Researcher: The target is a bacterial thioredoxin-like fold domain-containing protein.

Target sequence: MNKQISSIQVLGSGCPTCKKLFELTKQAVTELGLKIEVEYITDIQKIIELGVMSSPVLTINGKVALVGQLPSSEKIKELLITNNGKPEIKETGSCCSCGGKC

Starting antibody: VH: EVQLQESGAELMKPGASVKISCKATGYTSTLERSEWIKQRPGHSLEWIGEIYINVDVAYYNEKVKGKVTFTADASSNTAYMQLSSLTSEDSAVYYCARATPANAYWGQGTTLTVSS VL: DIELTQSPATLSVTPGDSVSLSCRASQSIDIFLHWYQQKSHESPRLLIKYATIRASGIPSRFSGSGSGTDFTLSINSVETEDFGVYFCQQAMHQPRTFGGGTKLDIK

This is the structural model for those sequences.
């Protein structure tokens, strides 16, 4: 499980919902026995680059797993398990967000 | 270049179920998130929920819990929304939408009419 | 749910006029406010994302401002293709919600 997860990020504006998602994600990681730190990112430009138009965002291996939701701890564990064994993917269209099509 | 094509208009009786499709073309993404929005005549837009097509994970507006089920076929880049136990309040235009860093794309809308 | 109140409900103008449309959120949504245009019998079209950023292909006569609870969409020198309904959407709090719309009509 932890061999296939290389990054876990919570991105948000620093609002209470964003902080709560971060804490729930850390809790889920601990409960699954994963030995990876959850990053908390408050740089809004990084959210814009993902193209999701909402906050907060949970990414797993750079792939968006949750947008604008505050799920139960069990749902977060499900998201972490579901991404087990999947290759890391590039962000879609990040260069195209420069005000036009690349 | 990105296009979202929804299934055609549906005329249904109360109590039935319907499945609306939304196929994306001209778009290549490693993660596809399809949102669904309802618009009743004389009402504003209502967010129904979303599905992540490649991992088949869905999130719903609590107000539609038990009414709506999302599914997907990643190989055809198609999202589906099933509405069950139809009533006249389900009569609306239903849109699918997807966002990229550059823009948001919307299907043409599927008109659902539920009449007794 | 976050309520978005749009005003005015209807705005009648002559092509060439400049207008401002208001969207007010019931609590702070930071910059997570998006503007859409919907013409008669068409799907919504994204105009402005994140309160201030024009979507790709949107003319420069459209601009957005505001943060927190008070937001404005401005149209400088309205053209005939601009008539329709304008919706704001918040995407910070679940569920995502839309305003009731402002109808921009020809005078």

Modeller: All structures and outcomes here are computed, with effects on binding inferred from predicted complexes rather than measured.

Researcher: Numbering each chain sequentially, the first mutant has heavy-chain S to W at position 29, E to R at 32, A to V at 99 and A to G at 102. How does it fare?

Modeller: It comes out ahead in the prediction and becomes the reference. In CDR-H3, V99 keeps alanine's contact with target M53 and adds V52, plausibly filling hydrophobic space better. W29 grazes target L50, while R32 and G102 make no lasting contact. No single mutation can take the credit.

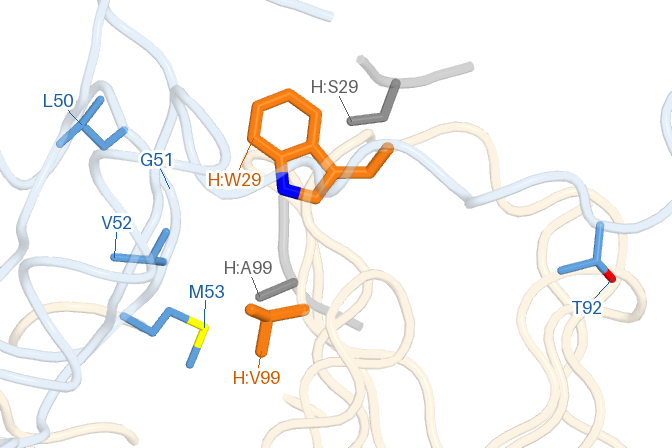
Heavy-chain A to V at 99 and S to W at 29 near target L50, V52 and M53, with old side chains gray, new ones orange and target residues blue. Here and below, any dashes link polar atoms that lie close in one sampled model; some don't hold up in repeat predictions, and the text doesn't count them.

Researcher: What about heavy-chain L to H at position 31, V to L at 55 and Y to S at 59, with light-chain Q to T at 94?

Modeller: That is predicted to impair binding. Heavy-chain L55 gains contacts with target A65, K75 and L79, but H31 loosens leucine's hold on target V64, and S59 gives up tyrosine's packing against L66 and Q69. Light-chain T94 still hydrogen-bonds to the target's G68 backbone, though without packing there. The losses may outweigh the gains.

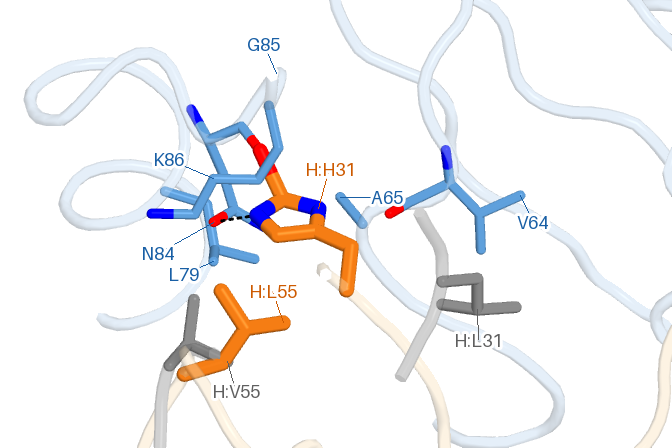
Heavy-chain L to H at 31 and V to L at 55 near target V64, A65 and L79, with the old binder overlaid on the new pose.

Researcher: And heavy-chain Y to S at position 52 and Y to R at 59, with light-chain F to D at 32 and Y to L at 50?

Modeller: This is expected to be a much weaker binder, with no reliable placement on the target. Four aromatic rings go at once. The heavy-chain pair covered target L66 and Q69, and the light-chain pair I47, I48 and M53 to S55, so both sides of the interface probably lose support.

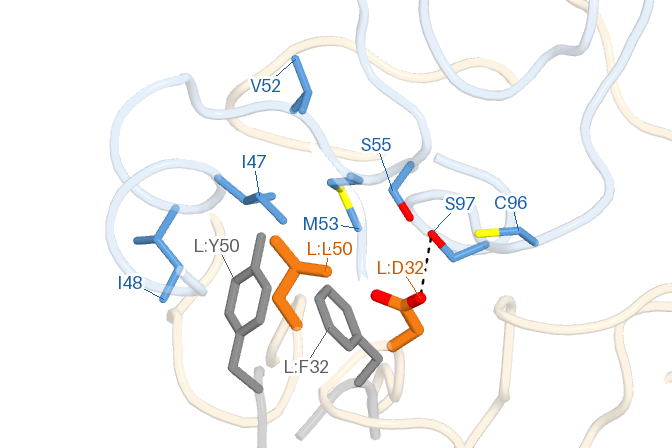
Light-chain Y to L at 50 and F to D at 32 near target I47, I48, M53 and S55.

Researcher: What does light-chain H to Q at position 93 do alone?

Modeller: It is expected to hurt. This CDR-L3 histidine had no stable target contact, and glutamine only brushes target T17. Neighbouring residues even gain hydrogen bonds, so the contacts don't explain the result.

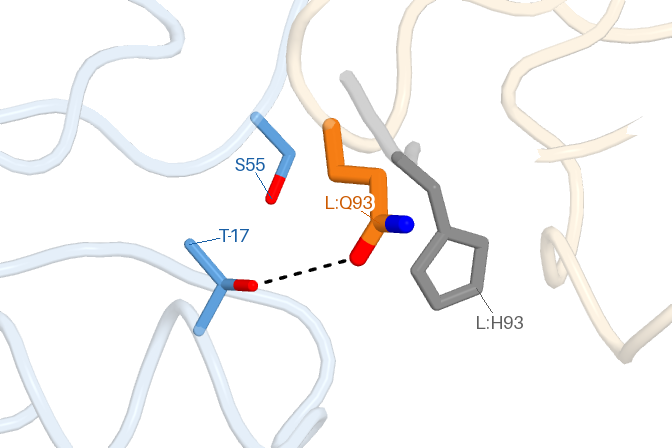
Light-chain H to Q at 93 near target T17 and S55.

Researcher: Take heavy-chain T to S at position 30 and R to H at 33, with light-chain I to Y at 31 and R to N at 96.

Modeller: The prediction puts it behind. Heavy-chain R33 hydrogen-bonded to the target's V52 backbone and lay against V67; histidine does neither, perhaps for lack of reach. Light-chain Y31 keeps target I44 but loses I48, and N96 merely skims S54.

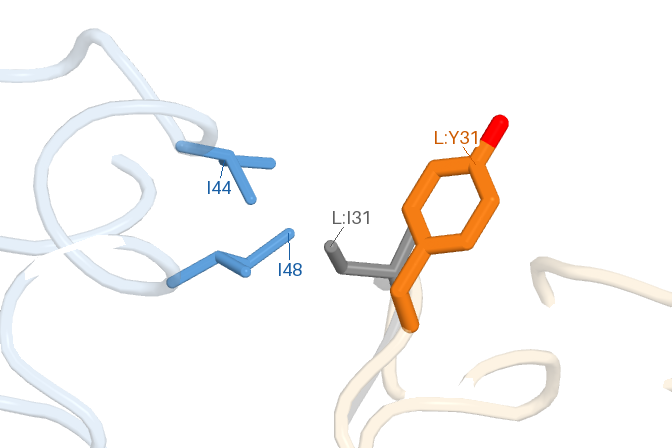
Light-chain I to Y at 31 near target I44 and I48.

Researcher: How about light-chain M to E at position 92?

Modeller: Predicted binding is about unchanged, so the reference stays. Glutamate keeps methionine's contact with target C15 and adds hydrogen bonds to S13 and S55. These may only repay the cost of drawing a charged group out of water.

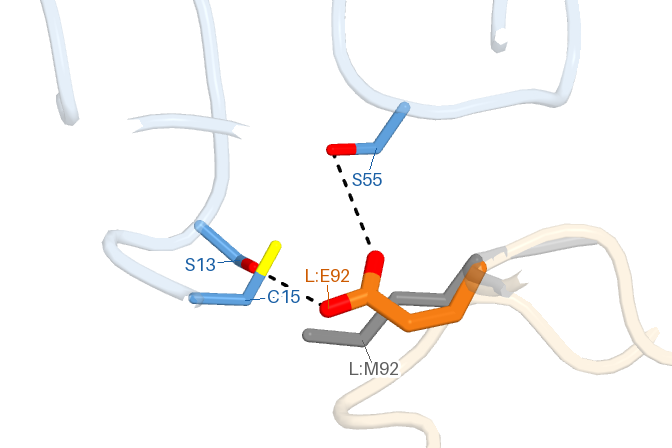
Light-chain M to E at 92 near target S13, C15 and S55.

Researcher: Next is heavy-chain P to L at position 101, with light-chain F to I at 32, I to T at 53 and R to Y at 96.

Modeller: Together they are expected to reduce affinity sharply, and the pose shifts. Light-chain F32 rested on target I47, S54 and S55, whereas isoleucine makes only glancing contacts, suggesting that a broad ring suits this surface. Light-chain Y96 packs against target S54, but T53 loses a faint touch on I48. Heavy-chain R33 also loses its backbone hydrogen bond.

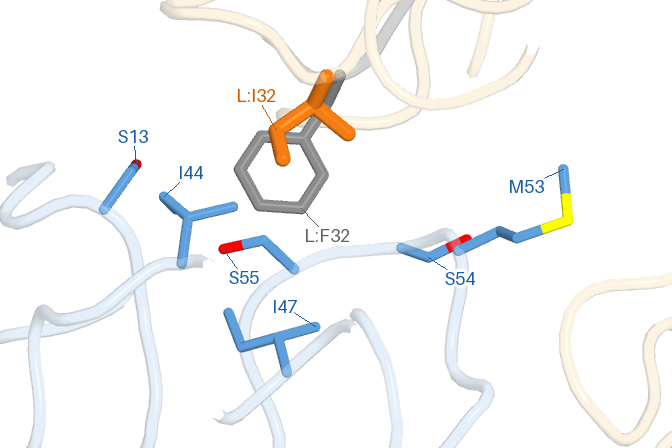
Light-chain F to I at 32 near target I44, I47, M53, S54 and S55.

Researcher: What happens with light-chain F to R at position 32, Y to V at 50, A to F at 91 and R to S at 96?

Modeller: It falls far behind in the prediction, which finds no trustworthy pose. The rings over target I47, I48 and M53 are gone again. A91 also sat against target S54, with a backbone hydrogen bond to S55, and phenylalanine may not fit there.

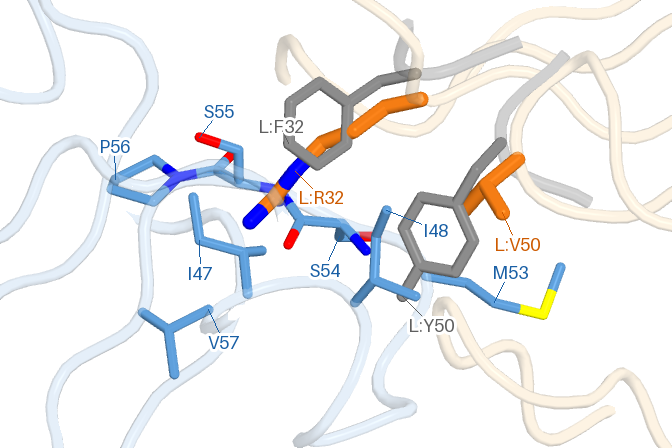
Light-chain F to R at 32 and Y to V at 50 near target I47, I48 and M53 to S55, overlaid on the reference pose.

Researcher: And heavy-chain R to K at position 33 and T to Q at 100, with light-chain H to I at 34 and Q to H at 94?

Modeller: A weaker binder is expected. Hydrogen bonds to the target backbone disappear: heavy-chain 33 to V52, light-chain 34 to M53 and light-chain 94 to G68. Isoleucine can still pack against target M53, but its side chain cannot hydrogen-bond. Light-chain H94 bonds to target Q69 instead, apparently without making up the difference.

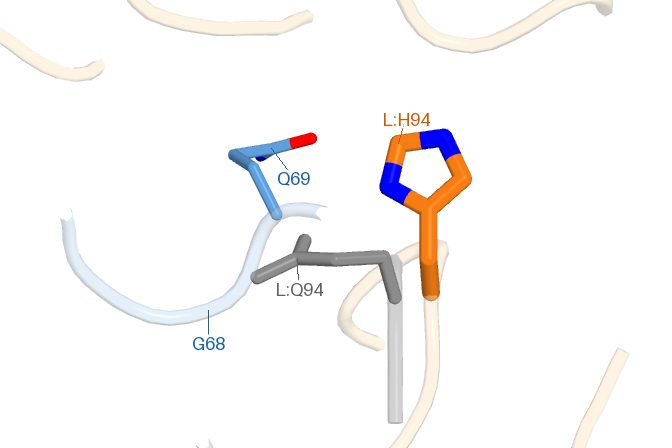
Light-chain Q to H at 94 near target G68 and Q69.

Researcher: What about heavy-chain V to L at position 57?

Modeller: This is predicted to improve binding, and it becomes the reference. In CDR-H2, valine hardly reached K75 on a target helix, while the longer leucine packs against it. Lysine has a hydrocarbon stem beneath its charged tip, which likely makes leucine a suitable partner.

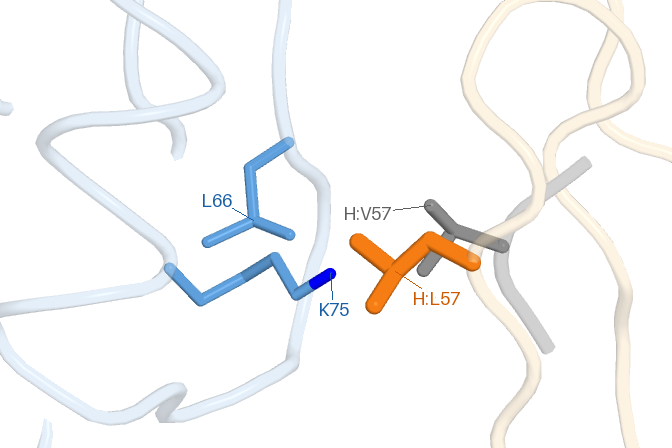
Heavy-chain V to L at 57 near target L66 and K75.

Researcher: Now heavy-chain W to K at position 29 and V to H at 55, with light-chain Y to D at 50 and A to Y at 91.

Modeller: These are expected to hurt badly, and no dependable pose emerges. In the current reference, heavy-chain W29 contacts target V52 and V55 contacts N83. Light-chain aspartate would put a charge by the hydrophobic target residues I48 and M53, and tyrosine may crowd S54, though neither effect is isolated.

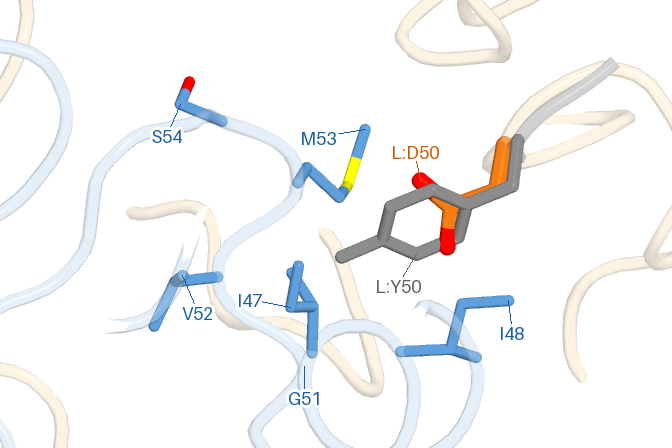
Light-chain Y to D at 50 near target I48, V52 and M53, overlaid on the reference pose.

Researcher: How do heavy-chain W to F at position 29, N to A at 54, Y to H at 59 and P to Y at 101 compare?

Modeller: They are expected to reduce affinity. The smaller F29 loses target V52, while H59 retains packing against Q69. New backbone hydrogen bonds, from A54 to target K86 and Y101 to target G51, apparently don't compensate.

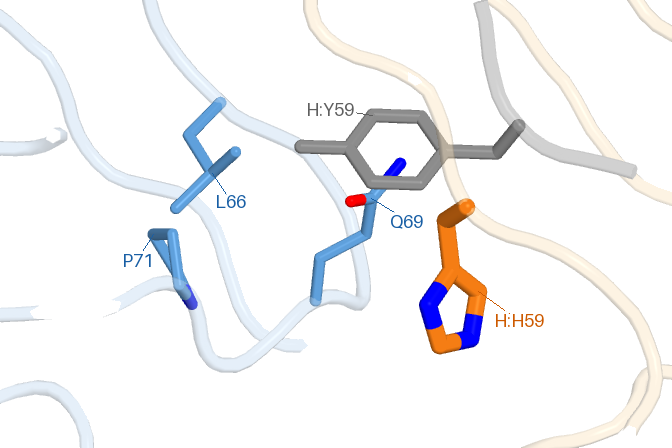
Heavy-chain Y to H at 59 near target L66, Q69 and P71.

Researcher: And heavy-chain P to S at position 101 alone?

Modeller: The prediction is roughly level, so it isn't kept. Both residues only brush target G51. The pose shifts, with heavy-chain G102 gaining a backbone hydrogen bond to G51 and light-chain I31 losing target I48, which may be an even trade.

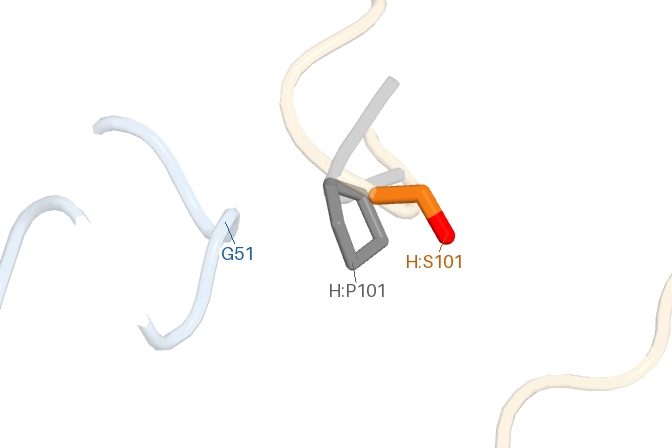
Heavy-chain P to S at 101 near target G51, with the old binder overlaid on the new pose.

Researcher: Consider heavy-chain L to F at position 31, R to K at 33 and E to D at 50, with light-chain Y to H at 50.

Modeller: This is expected to enhance affinity and becomes the reference. Heavy-chain L31 packed only against target V64, whereas F31 spreads along the hydrophobic strand from V64 to V67. K33 hydrogen-bonds to the target's V67 backbone in place of V52, and D50 keeps the bond to Q69. Light-chain H50 still covers target I48 and M53, moving its backbone bond from M53 to V52. The wider packing may help, but the credit is shared. Lysine at 33 also appeared in a mutant predicted to be weaker, so its surroundings probably matter.

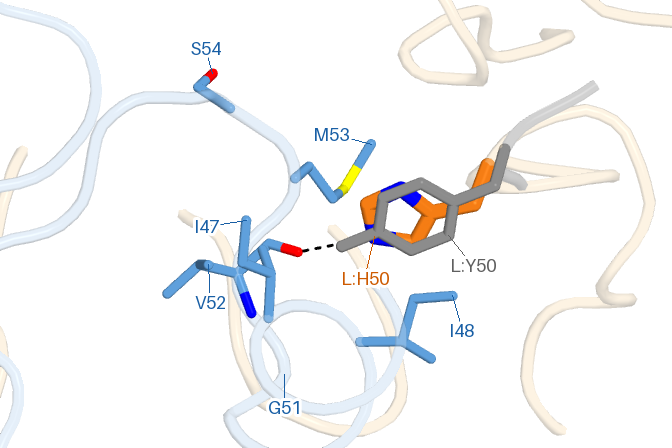
Light-chain Y to H at 50 near target I48, V52 and M53.

Researcher: What of heavy-chain F to Y at position 31, Y to F at 52 and Y to P at 59, with light-chain A to G at 91?

Modeller: That is predicted to impair binding greatly. Heavy-chain Y31 loses target A65 and L66, and F52, lacking a hydroxyl, loses hydrogen bonds to the target's V67 backbone and Q69. P59 still contacts target Q69. Light-chain G91 keeps its backbone bond but no longer packs against target S54. Small changes seem to add up.

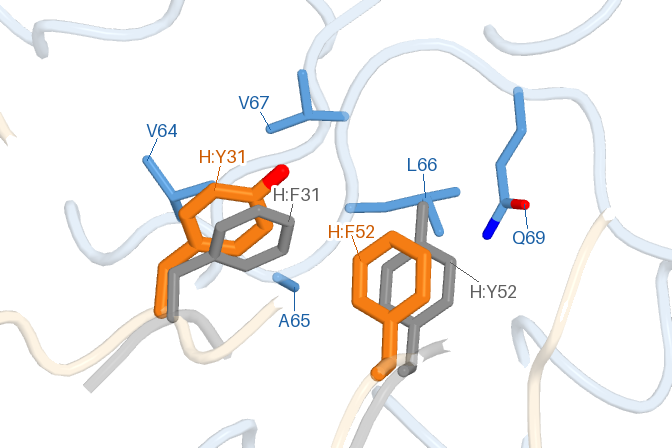
Heavy-chain F to Y at 31 and Y to F at 52 near target V64 to V67 and Q69.

Researcher: What does light-chain M to E at position 92 do in this reference?

Modeller: It makes little difference to predicted binding and isn't kept. Glutamate trades packing against target C15 for a hydrogen bond to S13, and light-chain H50 loses its packing against target M53.

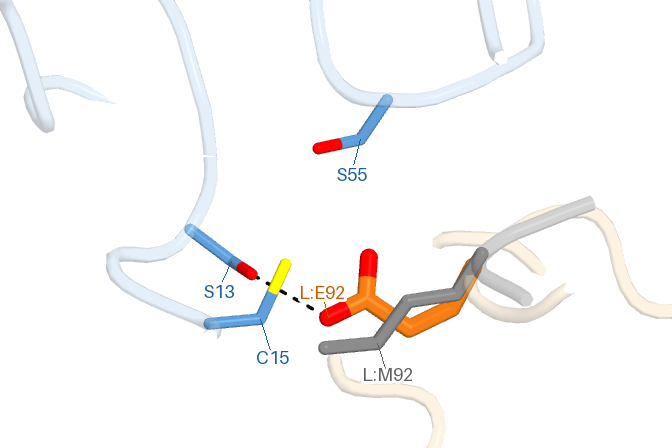
Light-chain M to E at 92 near target S13, C15 and S55.

Researcher: Which design is best overall?

Modeller: The current reference, which comes out far ahead of the start and has a confidently predicted interface. It carries heavy-chain W29, F31, R32, K33, D50, L57, V99 and G102, plus light-chain H50.

Final sequence: VH: EVQLQESGAELMKPGASVKISCKATGYTWTFRKSEWIKQRPGHSLEWIGDIYINVDLAYYNEKVKGKVTFTADASSNTAYMQLSSLTSEDSAVYYCARVTPGNAYWGQGTTLTVSS VL: DIELTQSPATLSVTPGDSVSLSCRASQSIDIFLHWYQQKSHESPRLLIKHATIRASGIPSRFSGSGSGTDFTLSINSVETEDFGVYFCQQAMHQPRTFGGGTKLDIK

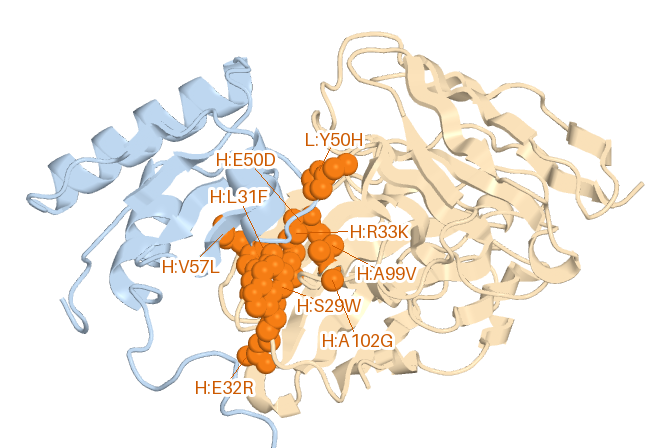
The final complex, with the target pale blue, the binder pale orange and side chains that differ from the start as orange spheres.

Researcher: So what does this target want from a binder?

Modeller: The predictions favor hydrophobic packing combined with hydrogen bonds to the target's backbone. Along target V64 to Q69, that means heavy-chain phenylalanine at 31, tyrosine at 52 and 59, and a long hydrogen-bond donor at 33, with light-chain glutamine at 94 and arginine at 96 reaching target G68. Heavy-chain leucine at 57 against target K75 is the only gain traced to one mutation.

Around target I47, I48 and M53 to S55, they favor light-chain phenylalanine at 32, histidine at 34, a hydrogen-bonding ring at 50 and alanine at 91, plus heavy-chain valine at 99. They disfavor removing those rings, or putting bulk or glycine at light-chain 91, though that evidence comes from combined mutations. Light-chain 93 is best left as histidine. Light-chain 92 tolerates glutamate and heavy-chain 101 serine, but extra hydrogen bonds alone don't ensure stronger predicted binding.